Nanobody variants against ribonuclease HI

A protein surface built from helices, strands and loops poses a mixed chemical problem: a binder must cover its nonpolar patches while compensating the polar groups that it strips of water. Here that surface belongs to ribonuclease HI from Nitrososphaeria, and the binder is a 119-residue nanobody. All structures and binding effects below are computed, not measured.

Target sequence: MAISVYVDGSGGPNGGFGYFVKETGESFYEKKPEITNNQAEYMAIIAALKKFVDSTDDIAIFSDSKNTISQLNHEFAINNEKLRELAREAWSLIGKYSKITLLWVPRKENLAGKMLGS

Starting nanobody: EVQLVESGGGLVQAGGSLRLFCAASGFTFDSGLMAWLRQAPGKRREWVALIFGDGSTDYAKSVKDRFTISRDNAKNTVSLQMNSLKPEDTAIYFCAKRTVRGNTFEMSWGQGTQVTVSS

The predicted pose of the binder on its target:
């Protein structure tokens, strides 16, 4: 079966990250103040990757961060040390999947943003 | 087309060691992710060890400190040194290459090599 996982993250004093599963309605959210917007986006993707790493379903992860998706798909160099560490963690998780898809979506179409209140 | 051929499997007694080899072809050998996975009877395929292009590695908790993944880019080979083998390590072991097609990450596997650990 196919599972669509929408992620979102927000930095700042009210920062946090999470995901929403379209087909089941399951959601996850974790408060994480003192992170940047970019860090929150990576953490959201990592949370989704951890949740579904043992799944037998086809997993697609949707993010409204073009930079994050492009960096993970090896389109951009990552110069920030903290972001590079998060990207390494994400790539390690991706390496445990037999198949996984990471897609960008416009913010208006990101189901996680509305559901998570980020 | 990526082709991966595993070898070195066999029967070994518990506490013993075995070294698996993977010959890779059908792509320019690059610094991309390679892995060893295994599948025990009646269980799902699980990852065992990863090696990234920069030489860094990651291991499943159950094999950490007992197994070592390594690569030789000149020979297009990846190997898995397995020490202190236990009966629960019995499985078909697969060498794998991570590829990216568009937005999709996929693993290509070989046919596998059987490792059997007797008590």
């Amino acid at each position: 079966m196919a599972i669509s996982v929408y992620v979102d993250g927000s930095g700042g004093p009210n920062g946090g990250f999470g995901y929403f599963v379209k087909e089941t309605g399951e959601s996850f959210y974790e408060k994480k103040p003192e992170i940047t917007n970019n860090q929150a986006e990576y953490m959201a993707i990592i949370a989704a990757l951890k949740k579904f790493v043992d799944s037998t379903d086809d997993i697609a992860i949707f993010s409204d961060s073009k930079n994050t998706i492009s960096q993970l798909n090896h389109e951009f160099a990552i110069n920030n040390e903290k972001l590079r560490e998060l990207a390494r963690e994400a790539w390690s998780l991706i390496g445990k999947y037999s198949k996984i898809t990471l897609l960008w979506v416009p913010r208006k179409e990101n189901l996680a943003g509305k559901m998570l209140g980020s | 087309e990526v082709q991966l051929v595993e070898s070195g499997g066999g029967l070994v007694q518990a506490g013993g060691s075995l070294r698996l080899f993977c010959a890779a072809s059908g792509f320019t050998f690059d610094s991309g992710l390679m892995a060893w996975l295994r599948q025990a009877p009646g269980k799902r395929r699980e990852w065992v060890a990863l090696i990234f292009g920069d030489g860094s590695t990651d291991y499943a908790k159950s094999v950490k400190d007992r197994f070592t993944i390594s690569r030789d880019n000149a020979k297009n080979t990846v190997s898995l040194q397995m020490n202190s083998l236990k009966p629960e390590d019995t499985a078909i072991y697969f060498c794998a290459k991570r590829t990216v097609r568009g937005n999709t990450f996929e693993m290509s596997w070989g046919q596998g090599t059987q490792v059997t650990v007797s008590s």

Numbering is sequential along each chain, not by an antibody scheme. Each step modifies the working design, the best variant so far.

Step 1. Should D54Q be adopted in CDR2, the target is predicted to be held more weakly. The substitution removes a negative charge, but neither version has a reliable pose, so contacts cannot explain the result.

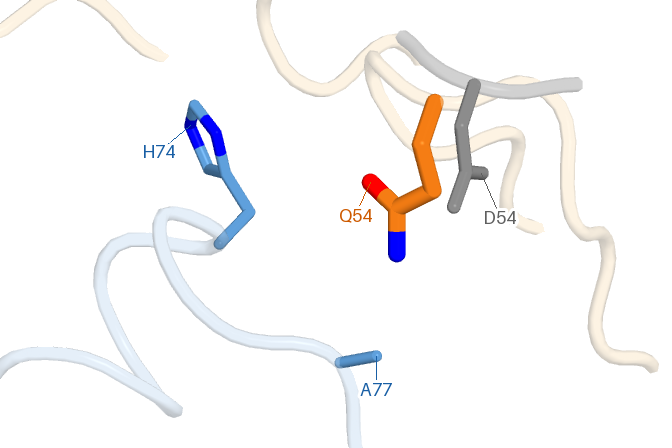
D54Q near target H74 and A77, with the old binder laid onto the new pose, the old side chain gray, the new one orange and target residues blue. Throughout, dashed lines are the polar contacts of just the one model drawn; the text counts only contacts that most of the models share.

Step 2. The status of F52R/F105I is lower predicted affinity than the working design. Aromatic rings in CDR2 and CDR3 give way to a cation and a branched aliphatic group. Placement remains uncertain, and neither change can be singled out.

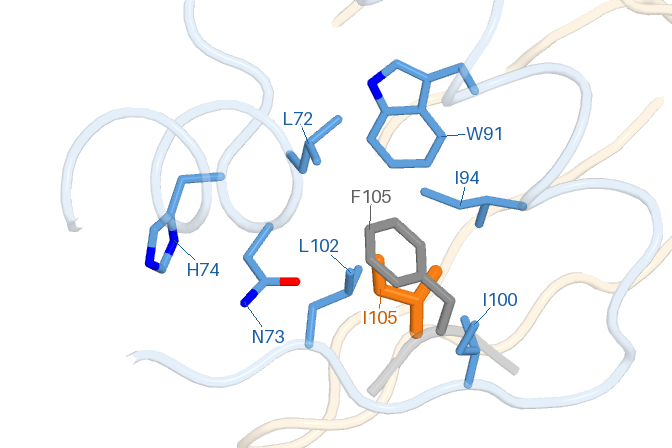
F105I with target L72, H74, W91, I94, I100 and L102.

Step 3. Grafting L50K/R98K onto the working design loosens its modelled grip. CDR2 gains a charge and CDR3 swaps one cation for another, again with no dependable pose to interpret.

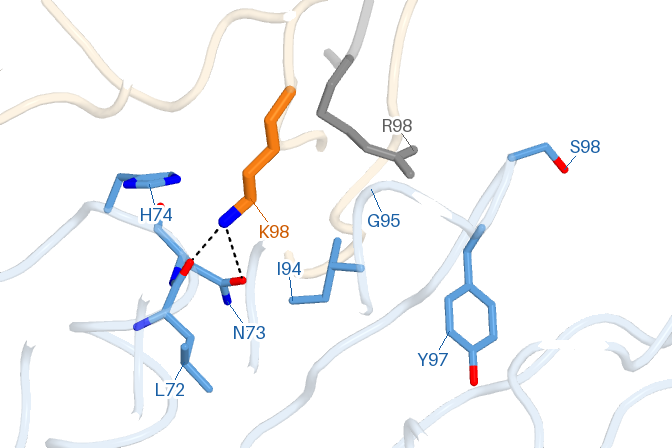
R98K with target I94, G95, Y97 and S98.

Step 4. E106R in CDR3 is expected to lower affinity. The binding geometry is unresolved both before and after this charge reversal, and the starting sequence remains the working design.

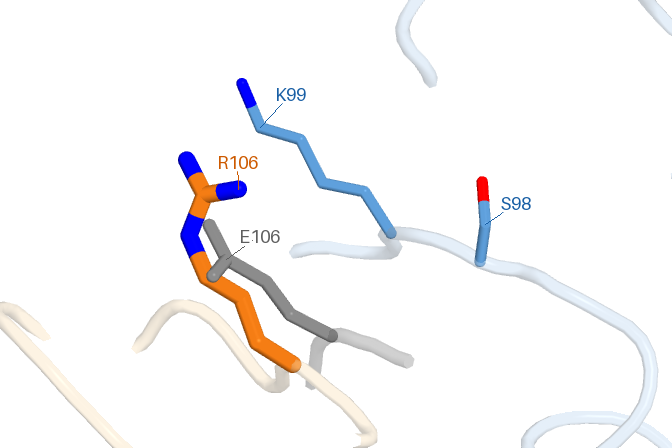
E106R with target S98 and K99.

Step 5. Variant F52L is predicted to bind more tightly than the working design. A credible pose now appears, with L52 of CDR2 resting against target helix residues R88 and W91. The smaller leucine may fit beside these bulky side chains more easily than a rigid ring. F52L is carried forward.

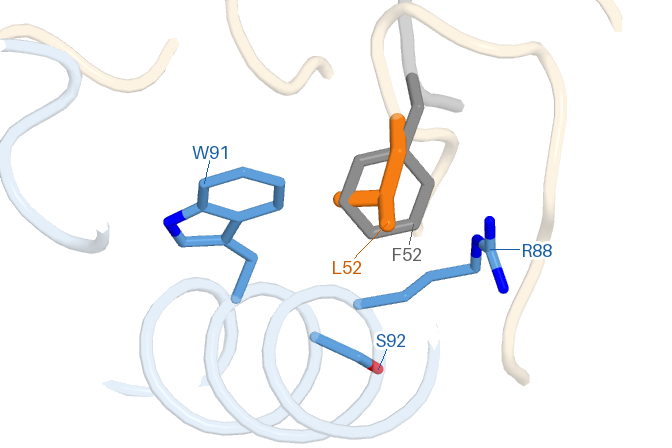
F52L with target R88, W91 and S92.

Step 6. Should L50F be adopted, the computed hold on the target becomes far weaker. L50 in CDR2 lies against target S92 and K96, whereas the phenylalanine variant cannot be placed reliably. The space against the helix is probably too tight for a ring, and leucine stays.

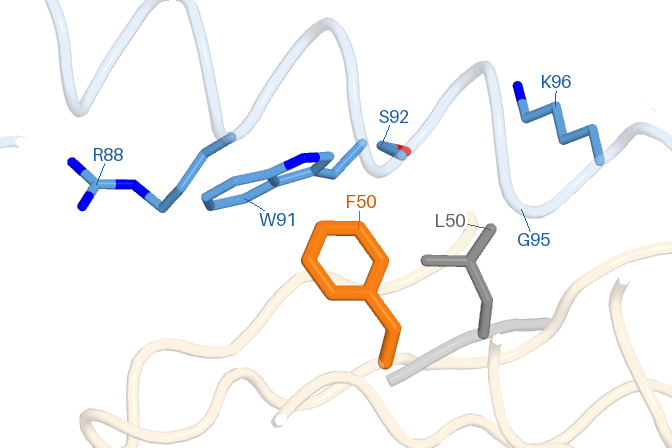
L50F with target R88, W91, S92, G95 and K96.

Step 7. Grafting V100L onto the working design improves its predicted grip. Valine at this CDR3 position has no lasting contact, but leucine reaches target N73. Elsewhere, binder F105 loses contact with target N73, and binder E106 with target K99. The added reach seems to outweigh those losses, and V100L is kept.

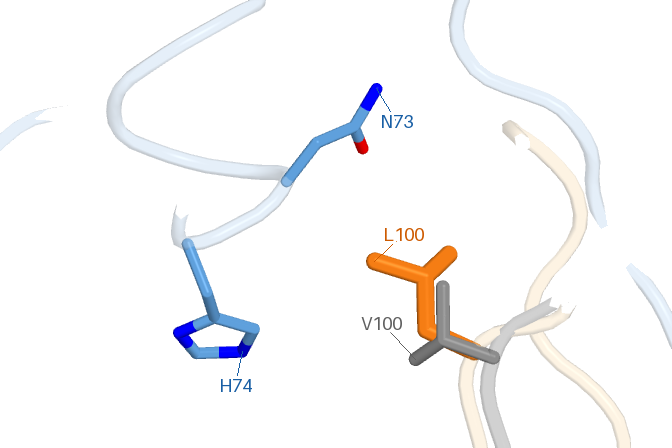
V100L with target N73 and H74.

Step 8. L100N/T104D in CDR3 is expected to lower affinity sharply. Beforehand, binder L100 touches target N73, while binder T104 leans on target K99 and hydrogen-bonds to target T101. Afterward, no trustworthy pose remains. Either increase in polarity could be responsible, and both are dropped.

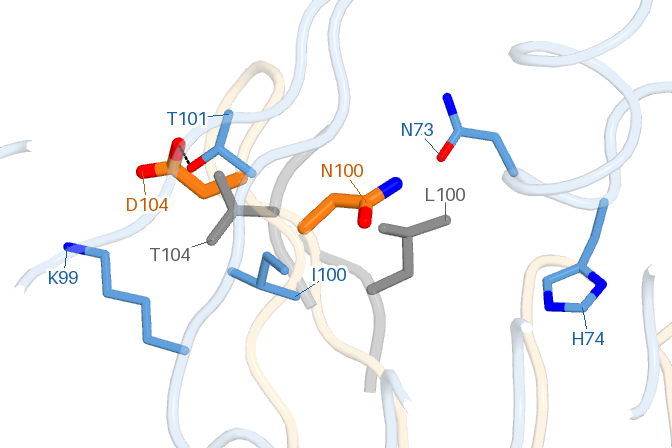
L100N/T104D with target N73, H74, K99, I100 and T101.

Step 9. Variant L50F, now on the background containing V100L, is computed to bind far more loosely. Leucine's contacts with target S92, G95 and K96 give way to an uncertain pose. The repeated result supports a size limit here.

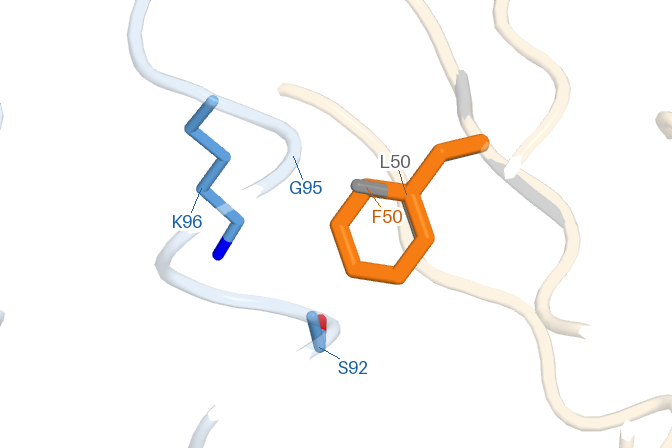
L50F laid onto the earlier design's pose, with target S92, G95 and K96.

Step 10. Should T99Y/F105Y be adopted in CDR3, the target is predicted to be held more tightly. Binder Y105 retains phenylalanine's packing against target I94, I100 and L102 and its backbone pairing with target I100. It adds hydrogen bonds to target H74 and the backbone of target L72.

Binder position 99 makes no persistent contact as either residue. The new hydroxyl at 105 is therefore a plausible explanation, but no variant isolates it. Both substitutions are carried forward.

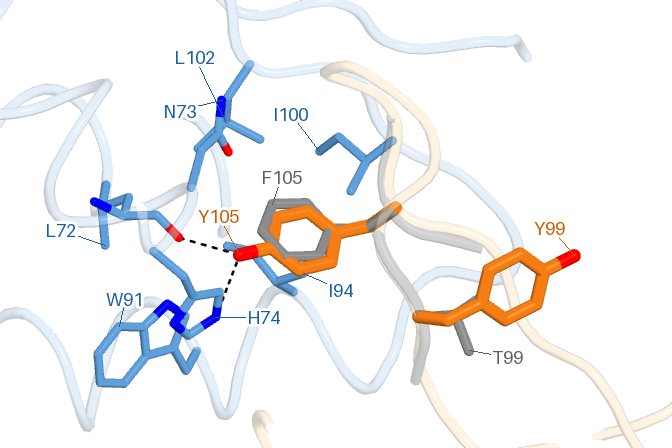
T99Y/F105Y with target L72, H74, I94, I100 and L102.

Step 11. For M107V in CDR3, predicted affinity is greatly diminished. Methionine only grazes target G95, Y97 and S98, while valine sits against S98. Binder R98 also moves its hydrogen bond from the backbone of target I94 to that of G95, and now rests against that glycine. A branch so near the backbone may disturb the loop, though the contacts hardly explain so large a loss. Methionine stays.

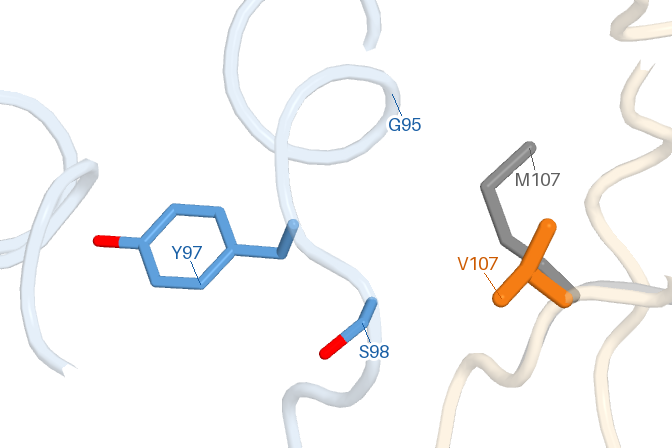
M107V with target G95, Y97 and S98.

Step 12. Grafting R98E onto the working design improves its modelled grip. This CDR3 arginine hydrogen-bonds to the backbone of target I94, Y97 and S98, whereas glutamate merely brushes target I94 and G95. Contacts alone do not account for the gain. One possibility is that a negative charge is more comfortable near target K96 and K99. R98E joins the working design.

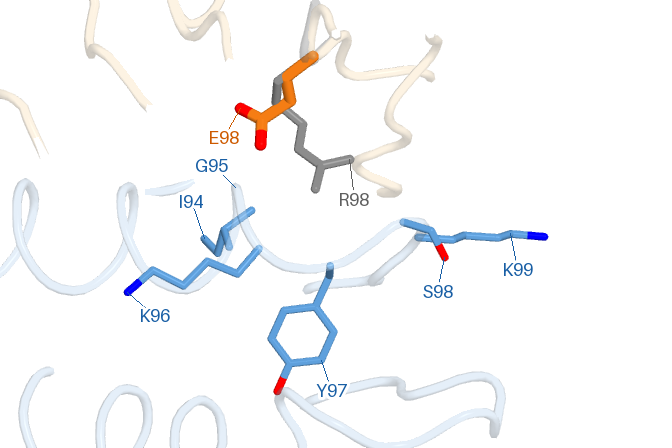
R98E with target I94, G95, K96, Y97, S98 and K99.

Step 13. E98Y/L100G in the binder is expected to lower affinity greatly. Tyrosine settles against target I94, glycine scarcely reaches target N73, and the pose shifts. Binder L33 gains contact with target I94, and binder N103 moves its backbone pairing from target L102 to W104, against which it also rests. Hydrogen bonds from binder D58 to target S92 and from binder N103 to target N73 disappear. The new arrangement apparently does not repay these losses, and neither substitution is kept.

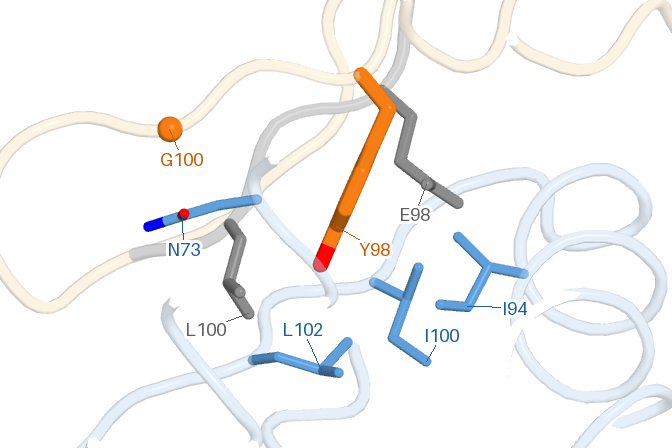
E98Y/L100G with target N73, I94, I100 and L102, the old binder laid onto the new pose.

Step 14. Variant T104N/Y105F is predicted to be a far looser binder than the working design. It replaces the threonine that bonds to target T101 and removes the hydroxyl directed at target L72 and H74, and the pose becomes unreliable. Either loss may matter, and the pair is set aside.

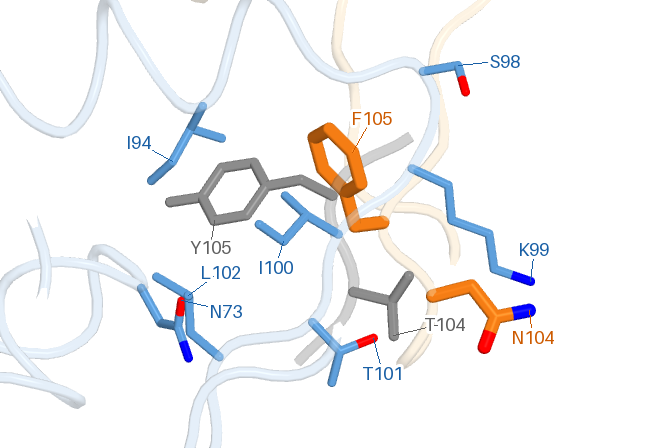
T104N/Y105F laid onto the earlier design's pose, with target I94, K99, I100, T101 and L102.

Step 15. Should T104D be adopted alone, the expected hold on the target is far weaker. Threonine's contacts with target K99 and T101 give way to an unresolved pose. Aspartate might seem a natural partner for that lysine, but threonine probably suits the strand better, being neutral and inclined to an extended backbone. It stays.

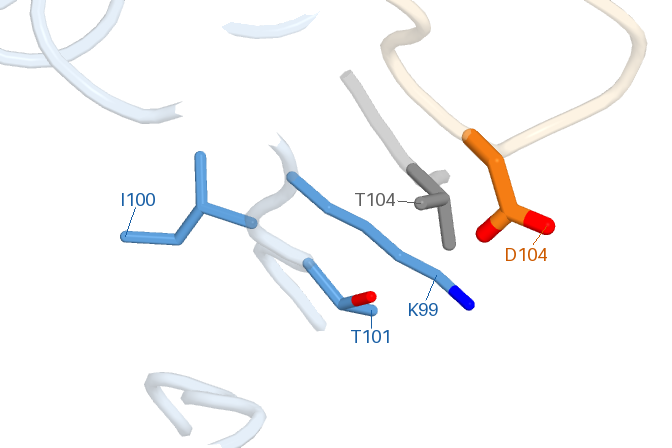
T104D laid onto the earlier design's pose, with target K99, I100 and T101.

Step 16. Grafting L100Y/Y105K onto the working design greatly loosens its predicted grip. No convincing pose survives. Lysine may be a poor replacement for the ring against target I94 and I100, and tyrosine may crowd target N73. The effects cannot be separated, and both substitutions are dropped.

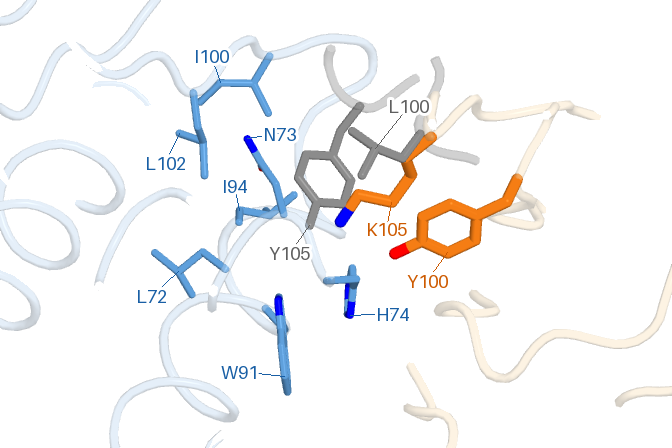
L100Y/Y105K laid onto the earlier design's pose, with target L72, N73, H74, I94 and I100.

Step 17. D54Y in CDR2 is expected to lower affinity sharply. Aspartate forms a salt bridge with target R88, while tyrosine instead lies against target W91, and binder Y105 gains contact with target L102. The extra packing seems unable to replace the charge pair, so aspartate stays.

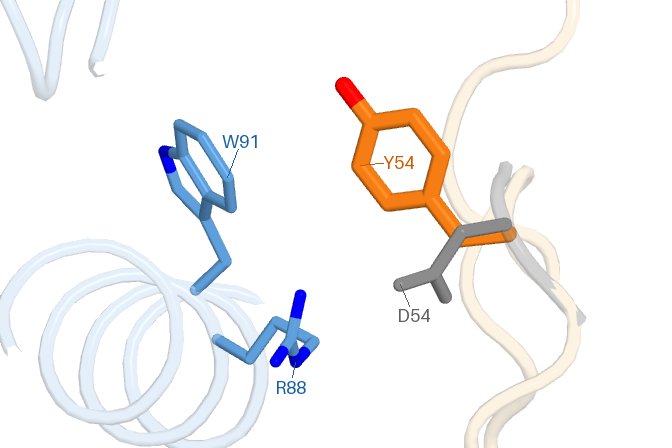
D54Y with target R88 and W91.

The best design overall comes from step 12 and carries F52L/R98E/T99Y/V100L/F105Y. It ranks far above the start in predicted binding, and its interface is modelled with confidence.

Final nanobody: EVQLVESGGGLVQAGGSLRLFCAASGFTFDSGLMAWLRQAPGKRREWVALILGDGSTDYAKSVKDRFTISRDNAKNTVSLQMNSLKPEDTAIYFCAKEYLRGNTYEMSWGQGTQVTVSS

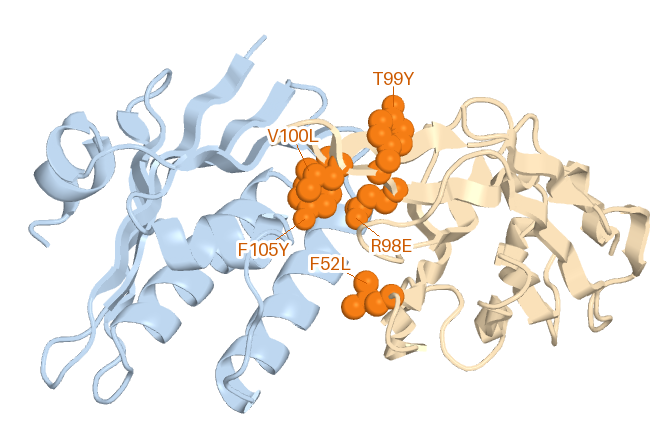
The whole final complex, with the target pale blue, the binder pale orange and side chains that differ from the start as orange spheres.

Along the target's helix, the predictions favor medium-sized aliphatic residues flanked by acids. Binder L50 covers target S92 and K96, and binder L52 covers target R88 and W91. Binder D54 and D58 form salt bridges with target R88 and K96, respectively, while L33 of CDR1 and W47 of the framework add packing.

Along the target's strand, they favor backbone pairing by binder N103, Y105 and M107 with target L102, I100 and S98. The preferred CDR3 side chains are leucine at 100 to reach target N73, threonine at 104 to bond with target T101, and tyrosine at 105 to combine nonpolar packing with hydrogen bonds. Glutamate is preferred to arginine at binder position 98, despite its light contact.

The changes to avoid in the binder, by these predictions, are phenylalanine at 50 or 52, loss of the acid at 54, aspartate at 104 and valine at 107.